The target is an archaeal KaiA binding protein.

Target sequence: MPISRIPSGIKGLDSLVEGGFPAPSVILISGTAGSGKTTFAFQFLMEGAKKGEKGLYISTLSERTEWMLRFMSNYEFFDPKYLEDGTIIYEDIGKDLGTLDNMKLIIRINEILAEHVPQRIVIDPINVVNNFVDNYRQFLFELVTLLKNWSAVSILTGEIKEGEKYPEDVGYTADGIISLLMKTEDNVIKRYIQILKMRGTAHSMALHPLDITSNGIEVLKARF

Starting minibinder sequence: HERERERERERERERAREIYMELTPIAGKILQYLRENGLINDEVREALREAWRLIVEFARRAQ

The predicted pose of the binder on its target:
Amino acid sequence: MPISRIPSGIKGLDSLVEGGFPAPSVILISGTAGSGKTTFAFQFLMEGAKKGEKGLYISTLSERTEWMLRFMSNYEFFDPKYLEDGTIIYEDIGKDLGTLDNMKLIIRINEILAEHVPQRIVIDPINVVNNFVDNYRQFLFELVTLLKNWSAVSILTGEIKEGEKYPEDVGYTADGIISLLMKTEDNVIKRYIQILKMRGTAHSMALHPLDITSNGIEVLKARF
Amino acid sequence: HERERERERERERERAREIYMELTPIAGKILQYLRENGLINDEVREALREAWRLIVEFARRAQ
């Protein structure tokens, strides 16, 4: 069977991955703080919402929901009506991380999925979960398996420290890895995107300039 | 007495786990077919929600 693909919602990205993200799949978006991981994730969900697809955003951090959504609402791509009418669902599991073991956490996530039956899923950020579970690679394998049983394309965001490429354990289990990179050059922050892995896909191997404007993230053509 | 009740509870958890493991991939294939063919509407989504709630309940019983 040919691989089904869905549009990413990121201008300039789909042509770099043979027309879109493979479905089902779990894709790691890696980057430092401020690199655009959450913006990427909401553009992805908004693309689905425009097509009538149910989206689910799962926060692993409890503290910033209202502020994060207000920051996102400044972007022209962000339409709050989809959150208001339930096309995109916002769930917070930050409190659950301190009280649930691996299996109970998987069941909790599956309960959220069952309530909404989403086609696009975001867990932002994933790497904090490592502080609360035993055998993190096994947990991630179980989570990836769960997400793919929902026939969905899922994004996991992973924060890294400067100098790191991506969170290794998450990258090992993910079907795709996309890195959002920032560099200071001549007193200006310049942004780049690179696709490191995308199973079943002949993807671009190049480092591409990335722009973030009021319209969100756009991937620019790489210069030779 | 208490040991027999404990063994019965364990057998119930094992049965629930088996049901969950058998139904999950079947439900996943059905969902994939419906999504690929554009057959998801509000009525189908509600039916899927109810079906998955039942499947997840077996995972809860397996604990």

All structures and binding effects described here are computed predictions, and nothing has been measured.

The first design makes the swap T24V in the binder's first helix, where threonine rests against the target's N149. It comes out behind in the prediction. The binder can no longer be placed reliably, so there are no contacts to explain why, and the starting sequence remains the parent.

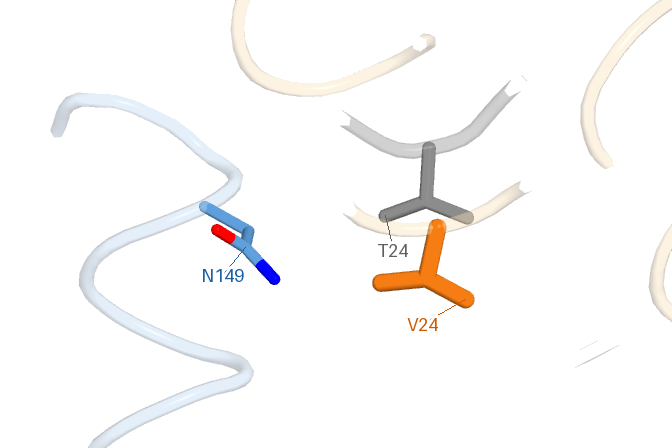
T24V beside the target's N149, with the old side chain in gray, the new in orange and target residues in blue. The close-ups each come from a single predicted structure, whose polar contacts are dashed; the discussion ignores those that don't recur across predictions.

Next is M21W/R53L/Q63I. M21 has no consistent partner, R53 forms a salt bridge with the target's E115, and Q63 lies against its M103 and I107. The set is predicted to be beneficial and becomes the parent. W21 reaches the target's E142 and T145, L53 meets A114, and I63 adds K104 to glutamine's contacts. More buried hydrophobic surface probably helps, though no single swap can take the credit.

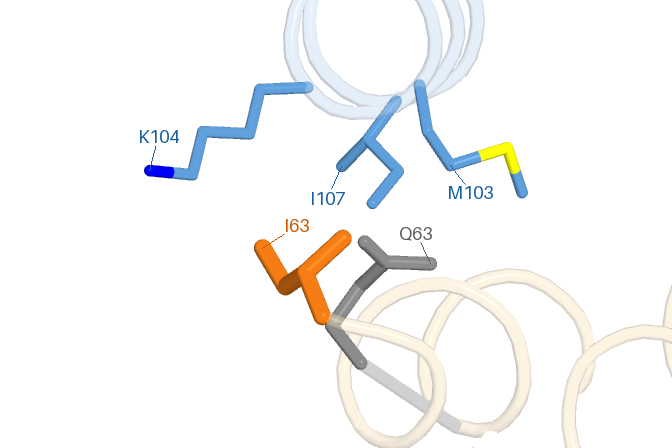
Q63I with the target's M103, K104 and I107.

W21Y/R45H/R49N replaces that tryptophan and two arginines in the second helix. R45 touches the target's V117 and hydrogen-bonds to its backbone, while R49 lies along A114 and pairs with E115. In the prediction, this design falls behind the parent. H45 and N49 both find hydrogen bonds to the target's backbone, but the salt bridge is gone and Y21 only grazes E142. Either loss could be responsible.

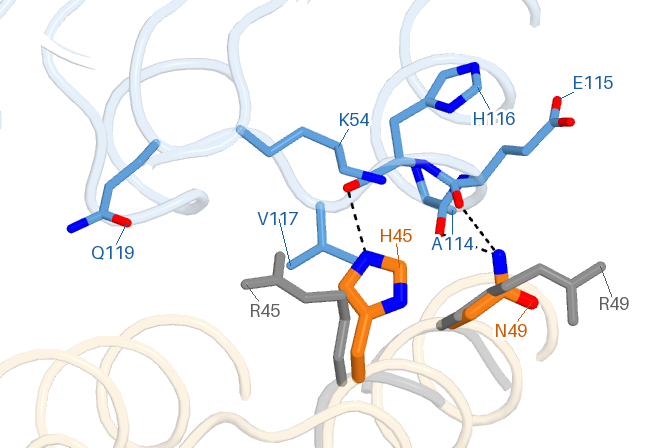
R45H/R49N with the target's K54, A114, E115, H116, V117 and Q119.

V56Y changes a second-helix valine that sits against the target's N110. The predicted effect is strongly deleterious. No dependable binding pose emerges, so one can only suspect that the ring is too large for this spot.

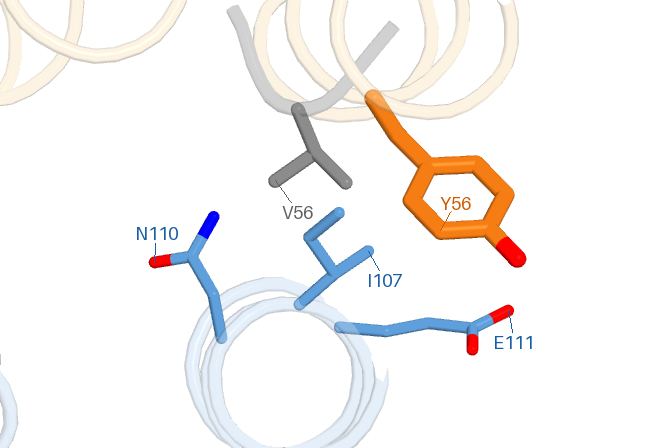
V56Y near the target's I107, N110 and E111.

P25S replaces a first-helix proline that just brushes the target's N149. This design comes out far ahead in the prediction and is the new parent. Serine makes hardly any contact either, but the binder's W21 now also reaches M103 and L146, and its T24 trades a hydrogen bond to N149 for packing. Proline cannot donate a backbone hydrogen bond, so a small residue that can may let the helix settle and seat the tryptophan more fully.

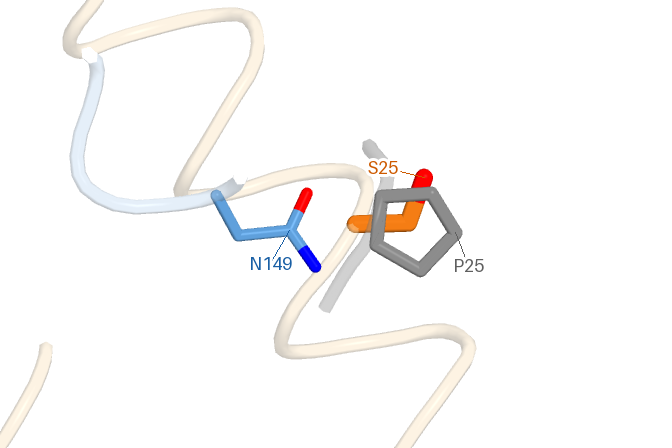
P25S beside the target's N149.

S25N/V56I/R60K alters that serine along with V56, now against the target's N110 and E111, and R60, which pairs with E111 close to the target's positively charged R108. The prediction puts it behind the parent. The new side chains keep much the same partners, and the close approach to R108 even disappears, so the contacts do not explain the result.

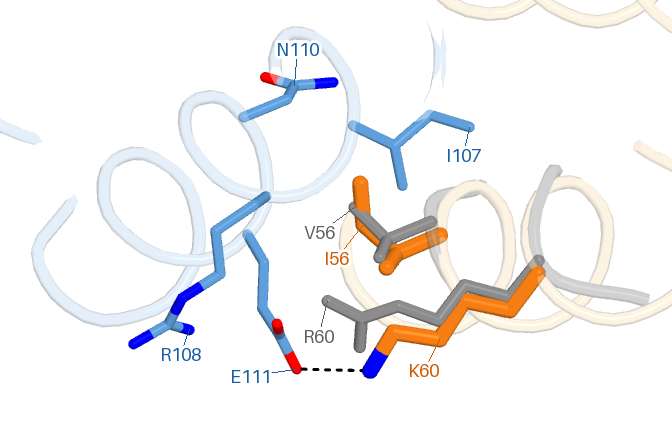
V56I/R60K with the target's I107, R108, N110 and E111.

In Y20M, the outgoing first-helix tyrosine leans on the target's M103 and hydrogen-bonds to N110. The swap is predicted to be neutral, and the parent stays. Methionine keeps the M103 contact without the hydrogen bond, suggesting that this bond adds little, perhaps because water serves N110 about as well.

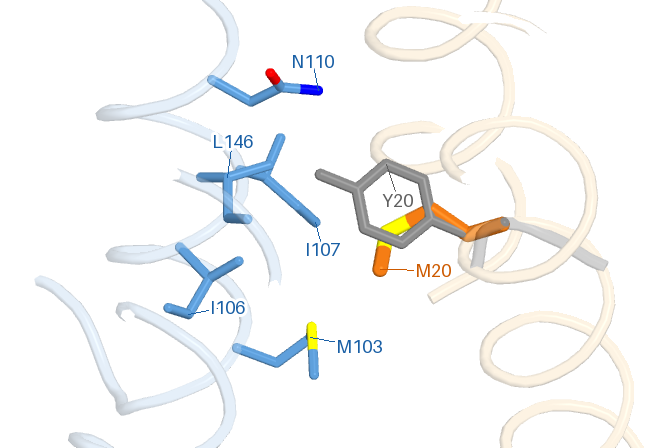
Y20M among the target's M103, I106, I107, N110 and L146.

L48Y concerns a second-helix leucine in contact with the target's V117. It lands far behind in the prediction. Tyrosine keeps V117 and reaches W150, yet the binder's R35 loses its hydrogen bond to Q119. The neutral Y20M also loses that bond, so a likelier cause is the difficulty of fitting a bulky ring and its hydroxyl into a nonpolar patch.

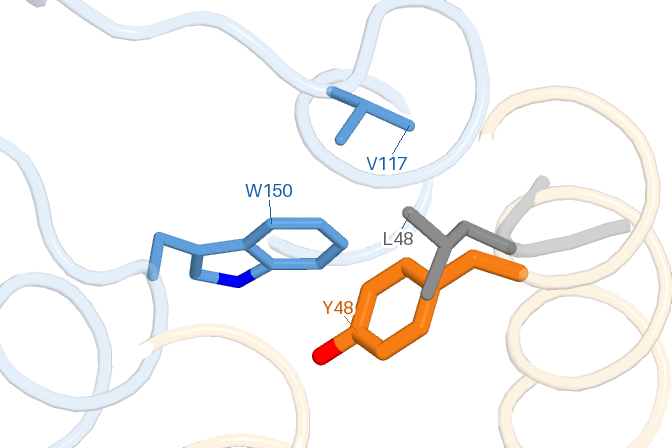
L48Y with the target's V117 and W150.

T24Y/R45E/R49K spans both helices, at residues that contact the target's N149, V117 and E115, respectively. Together the swaps are predicted to be strongly deleterious. Y24 spreads over the target's N110, L146, N149 and W150, and E45 pairs with K54, but the hydrogen bond to the V117 backbone and the E115 salt bridge vanish. The binder's W52 also loses touch with N110. Crowding by tyrosine or the missing arginine interactions may outweigh the gains.

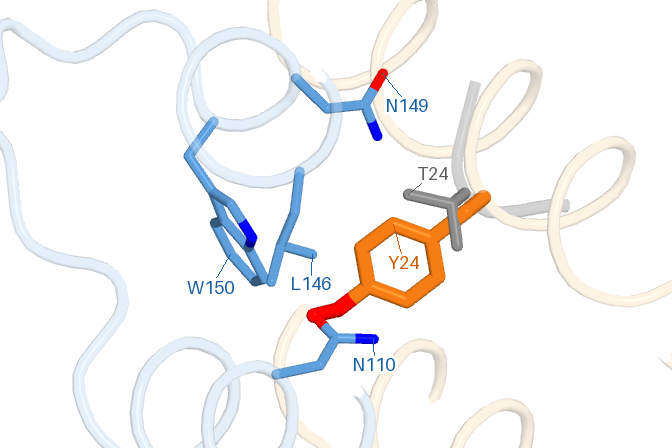
T24Y with the target's N110, L146, N149 and W150.

Q32D changes a first-helix glutamine that skims the target's S151. The design comes out level with the parent in the prediction and is not kept. Aspartate gains a hydrogen bond to S151, which may only repay the cost of drawing a charged group partly out of water.

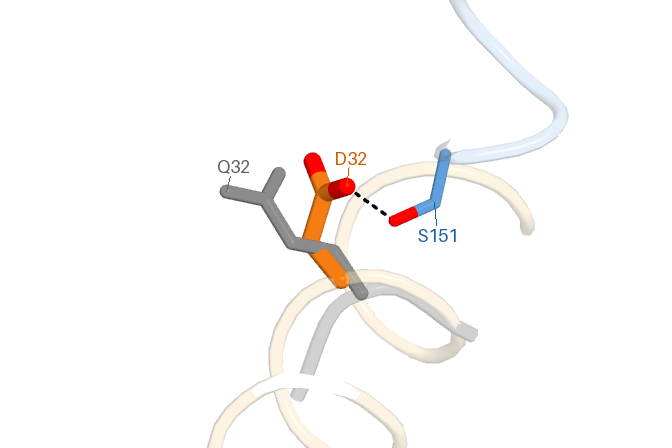
Q32D beside the target's S151.

In S25D/R49Y/R60K, the old serine lies at the edge of the target's N149, and the arginines form salt bridges to its E115 and E111. The prediction places this design far behind. K60 keeps its bridge, whereas Y49 rests on A114 and E115 with no charge to offer. That loss is a plausible cause, as is aspartate's poor fit to helices, but the effects cannot be separated.

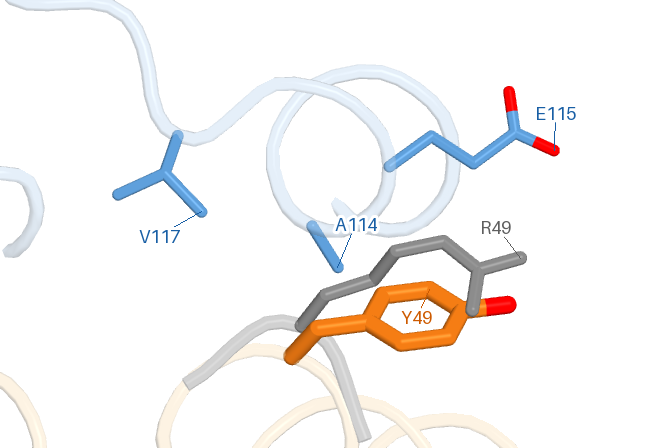
R49Y with the target's A114, E115 and V117.

E18K/L31A/W52F takes in a glutamate with no regular partner, a leucine touching the target's W150, and a tryptophan spanning its N110, A114 and W150. A strongly deleterious effect is predicted. Neither K18 nor A31 holds a target contact, and F52 no longer reaches N110. Shrinking side chains from both helices probably leaves W150 less well covered, although the charge reversal could also contribute.

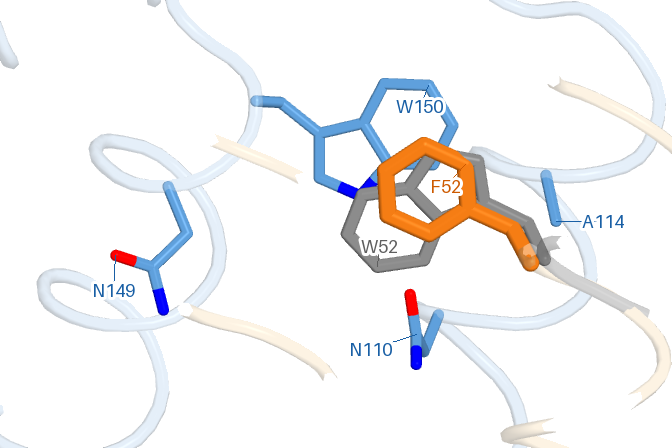
W52F with the target's N110, A114, N149 and W150.

V56Q returns to the valine lying against the target's N110 and E111. It trails the parent by a wide margin in the prediction. Glutamine adds hydrogen bonds to N110 and the I107 backbone, while the binder's L53 comes away from A114. Taken with V56Y, this suggests a tight site suited to a compact, nonpolar side chain.

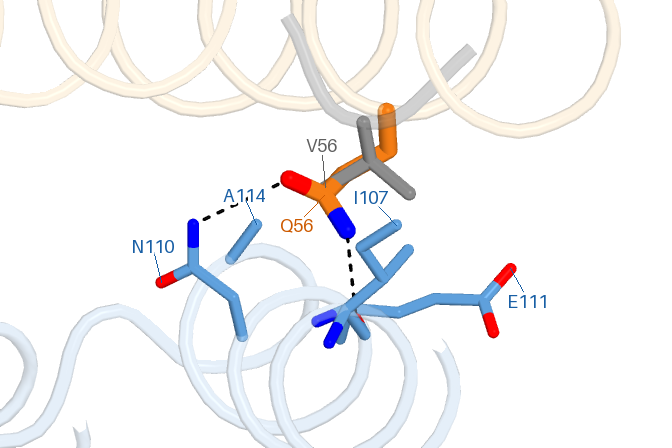
V56Q with the target's I107, N110, E111 and A114.

T24V is now made on the parent carrying M21W/P25S/R53L/Q63I, where threonine again rests on the target's N149. This time it comes out ahead in the prediction and is carried forward. Valine simply keeps that partner, so the contacts do not account for the reversal. Possibly the neighbouring W21 and S25 create a more hydrophobic, better seated setting in which a methyl suits better than a hydroxyl.

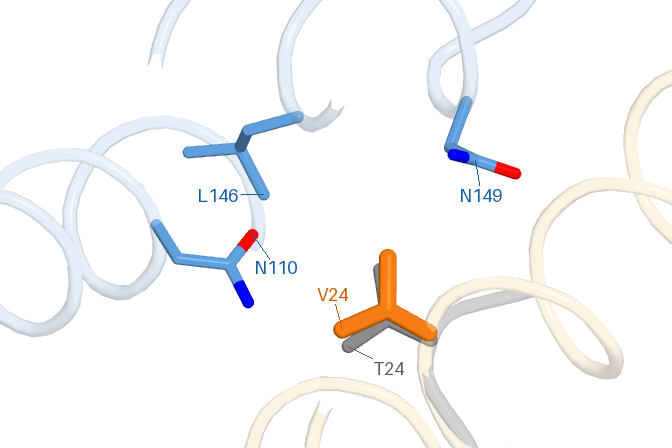
T24V with the target's N110, L146 and N149.

E36R reverses the charge of a first-helix residue with no stable contact on the target. The predicted effect is neutral, leaving the parent unchanged. Arginine only grazes the target's M1, probably too peripheral a contact to matter.

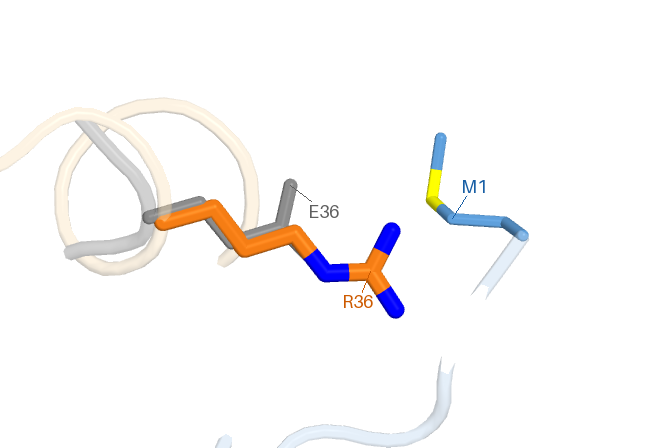
E36R near the target's M1.

The best design overall is M21W/T24V/P25S/R53L/Q63I, which comes out far ahead of the start in the prediction and has a confidently modelled interface.

Final sequence: HERERERERERERERAREIYWELVSIAGKILQYLRENGLINDEVREALREAWLLIVEFARRAI

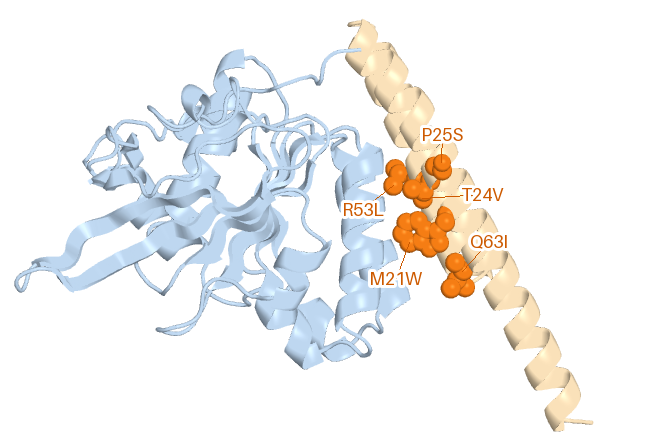
The final complex, with the target in pale blue, the binder in pale orange and the side chains that differ from the start as orange spheres.

Against this target, the predictions favor closely fitted hydrophobic side chains bordered by arginines. On the binder's first helix, that means tryptophan at 21 over the target's M103, I106, E142, T145 and L146, serine rather than proline at 25, and valine at 24 once the other retained swaps are present. The binder's L31 and W52 cover the target's W150, leucine at 48 suits V117, and compact valine at 56 suits N110 and E111. Nonpolar L53 and I63 extend the surface to the target's A114 and M103. Around it, the binder's R35 and R45 hydrogen-bond to the target's V117–Q119 loop, while R49 and R60 pair with E115 and E111. Single swaps establish the preferences at 24, 25, 48 and 56; the rest are inferred from combined swaps or modelled contacts.

Binder positions 20, 32 and 36 tolerate the changes tried. The predictions disfavor tyrosine at 48 or 56, glutamine at 56, and combinations that shrink L31 and W52 or give up the R49 salt bridge. Extra contacts or hydrogen bonds do not by themselves improve predicted binding, and a swap that falls behind on one parent can come out ahead on another.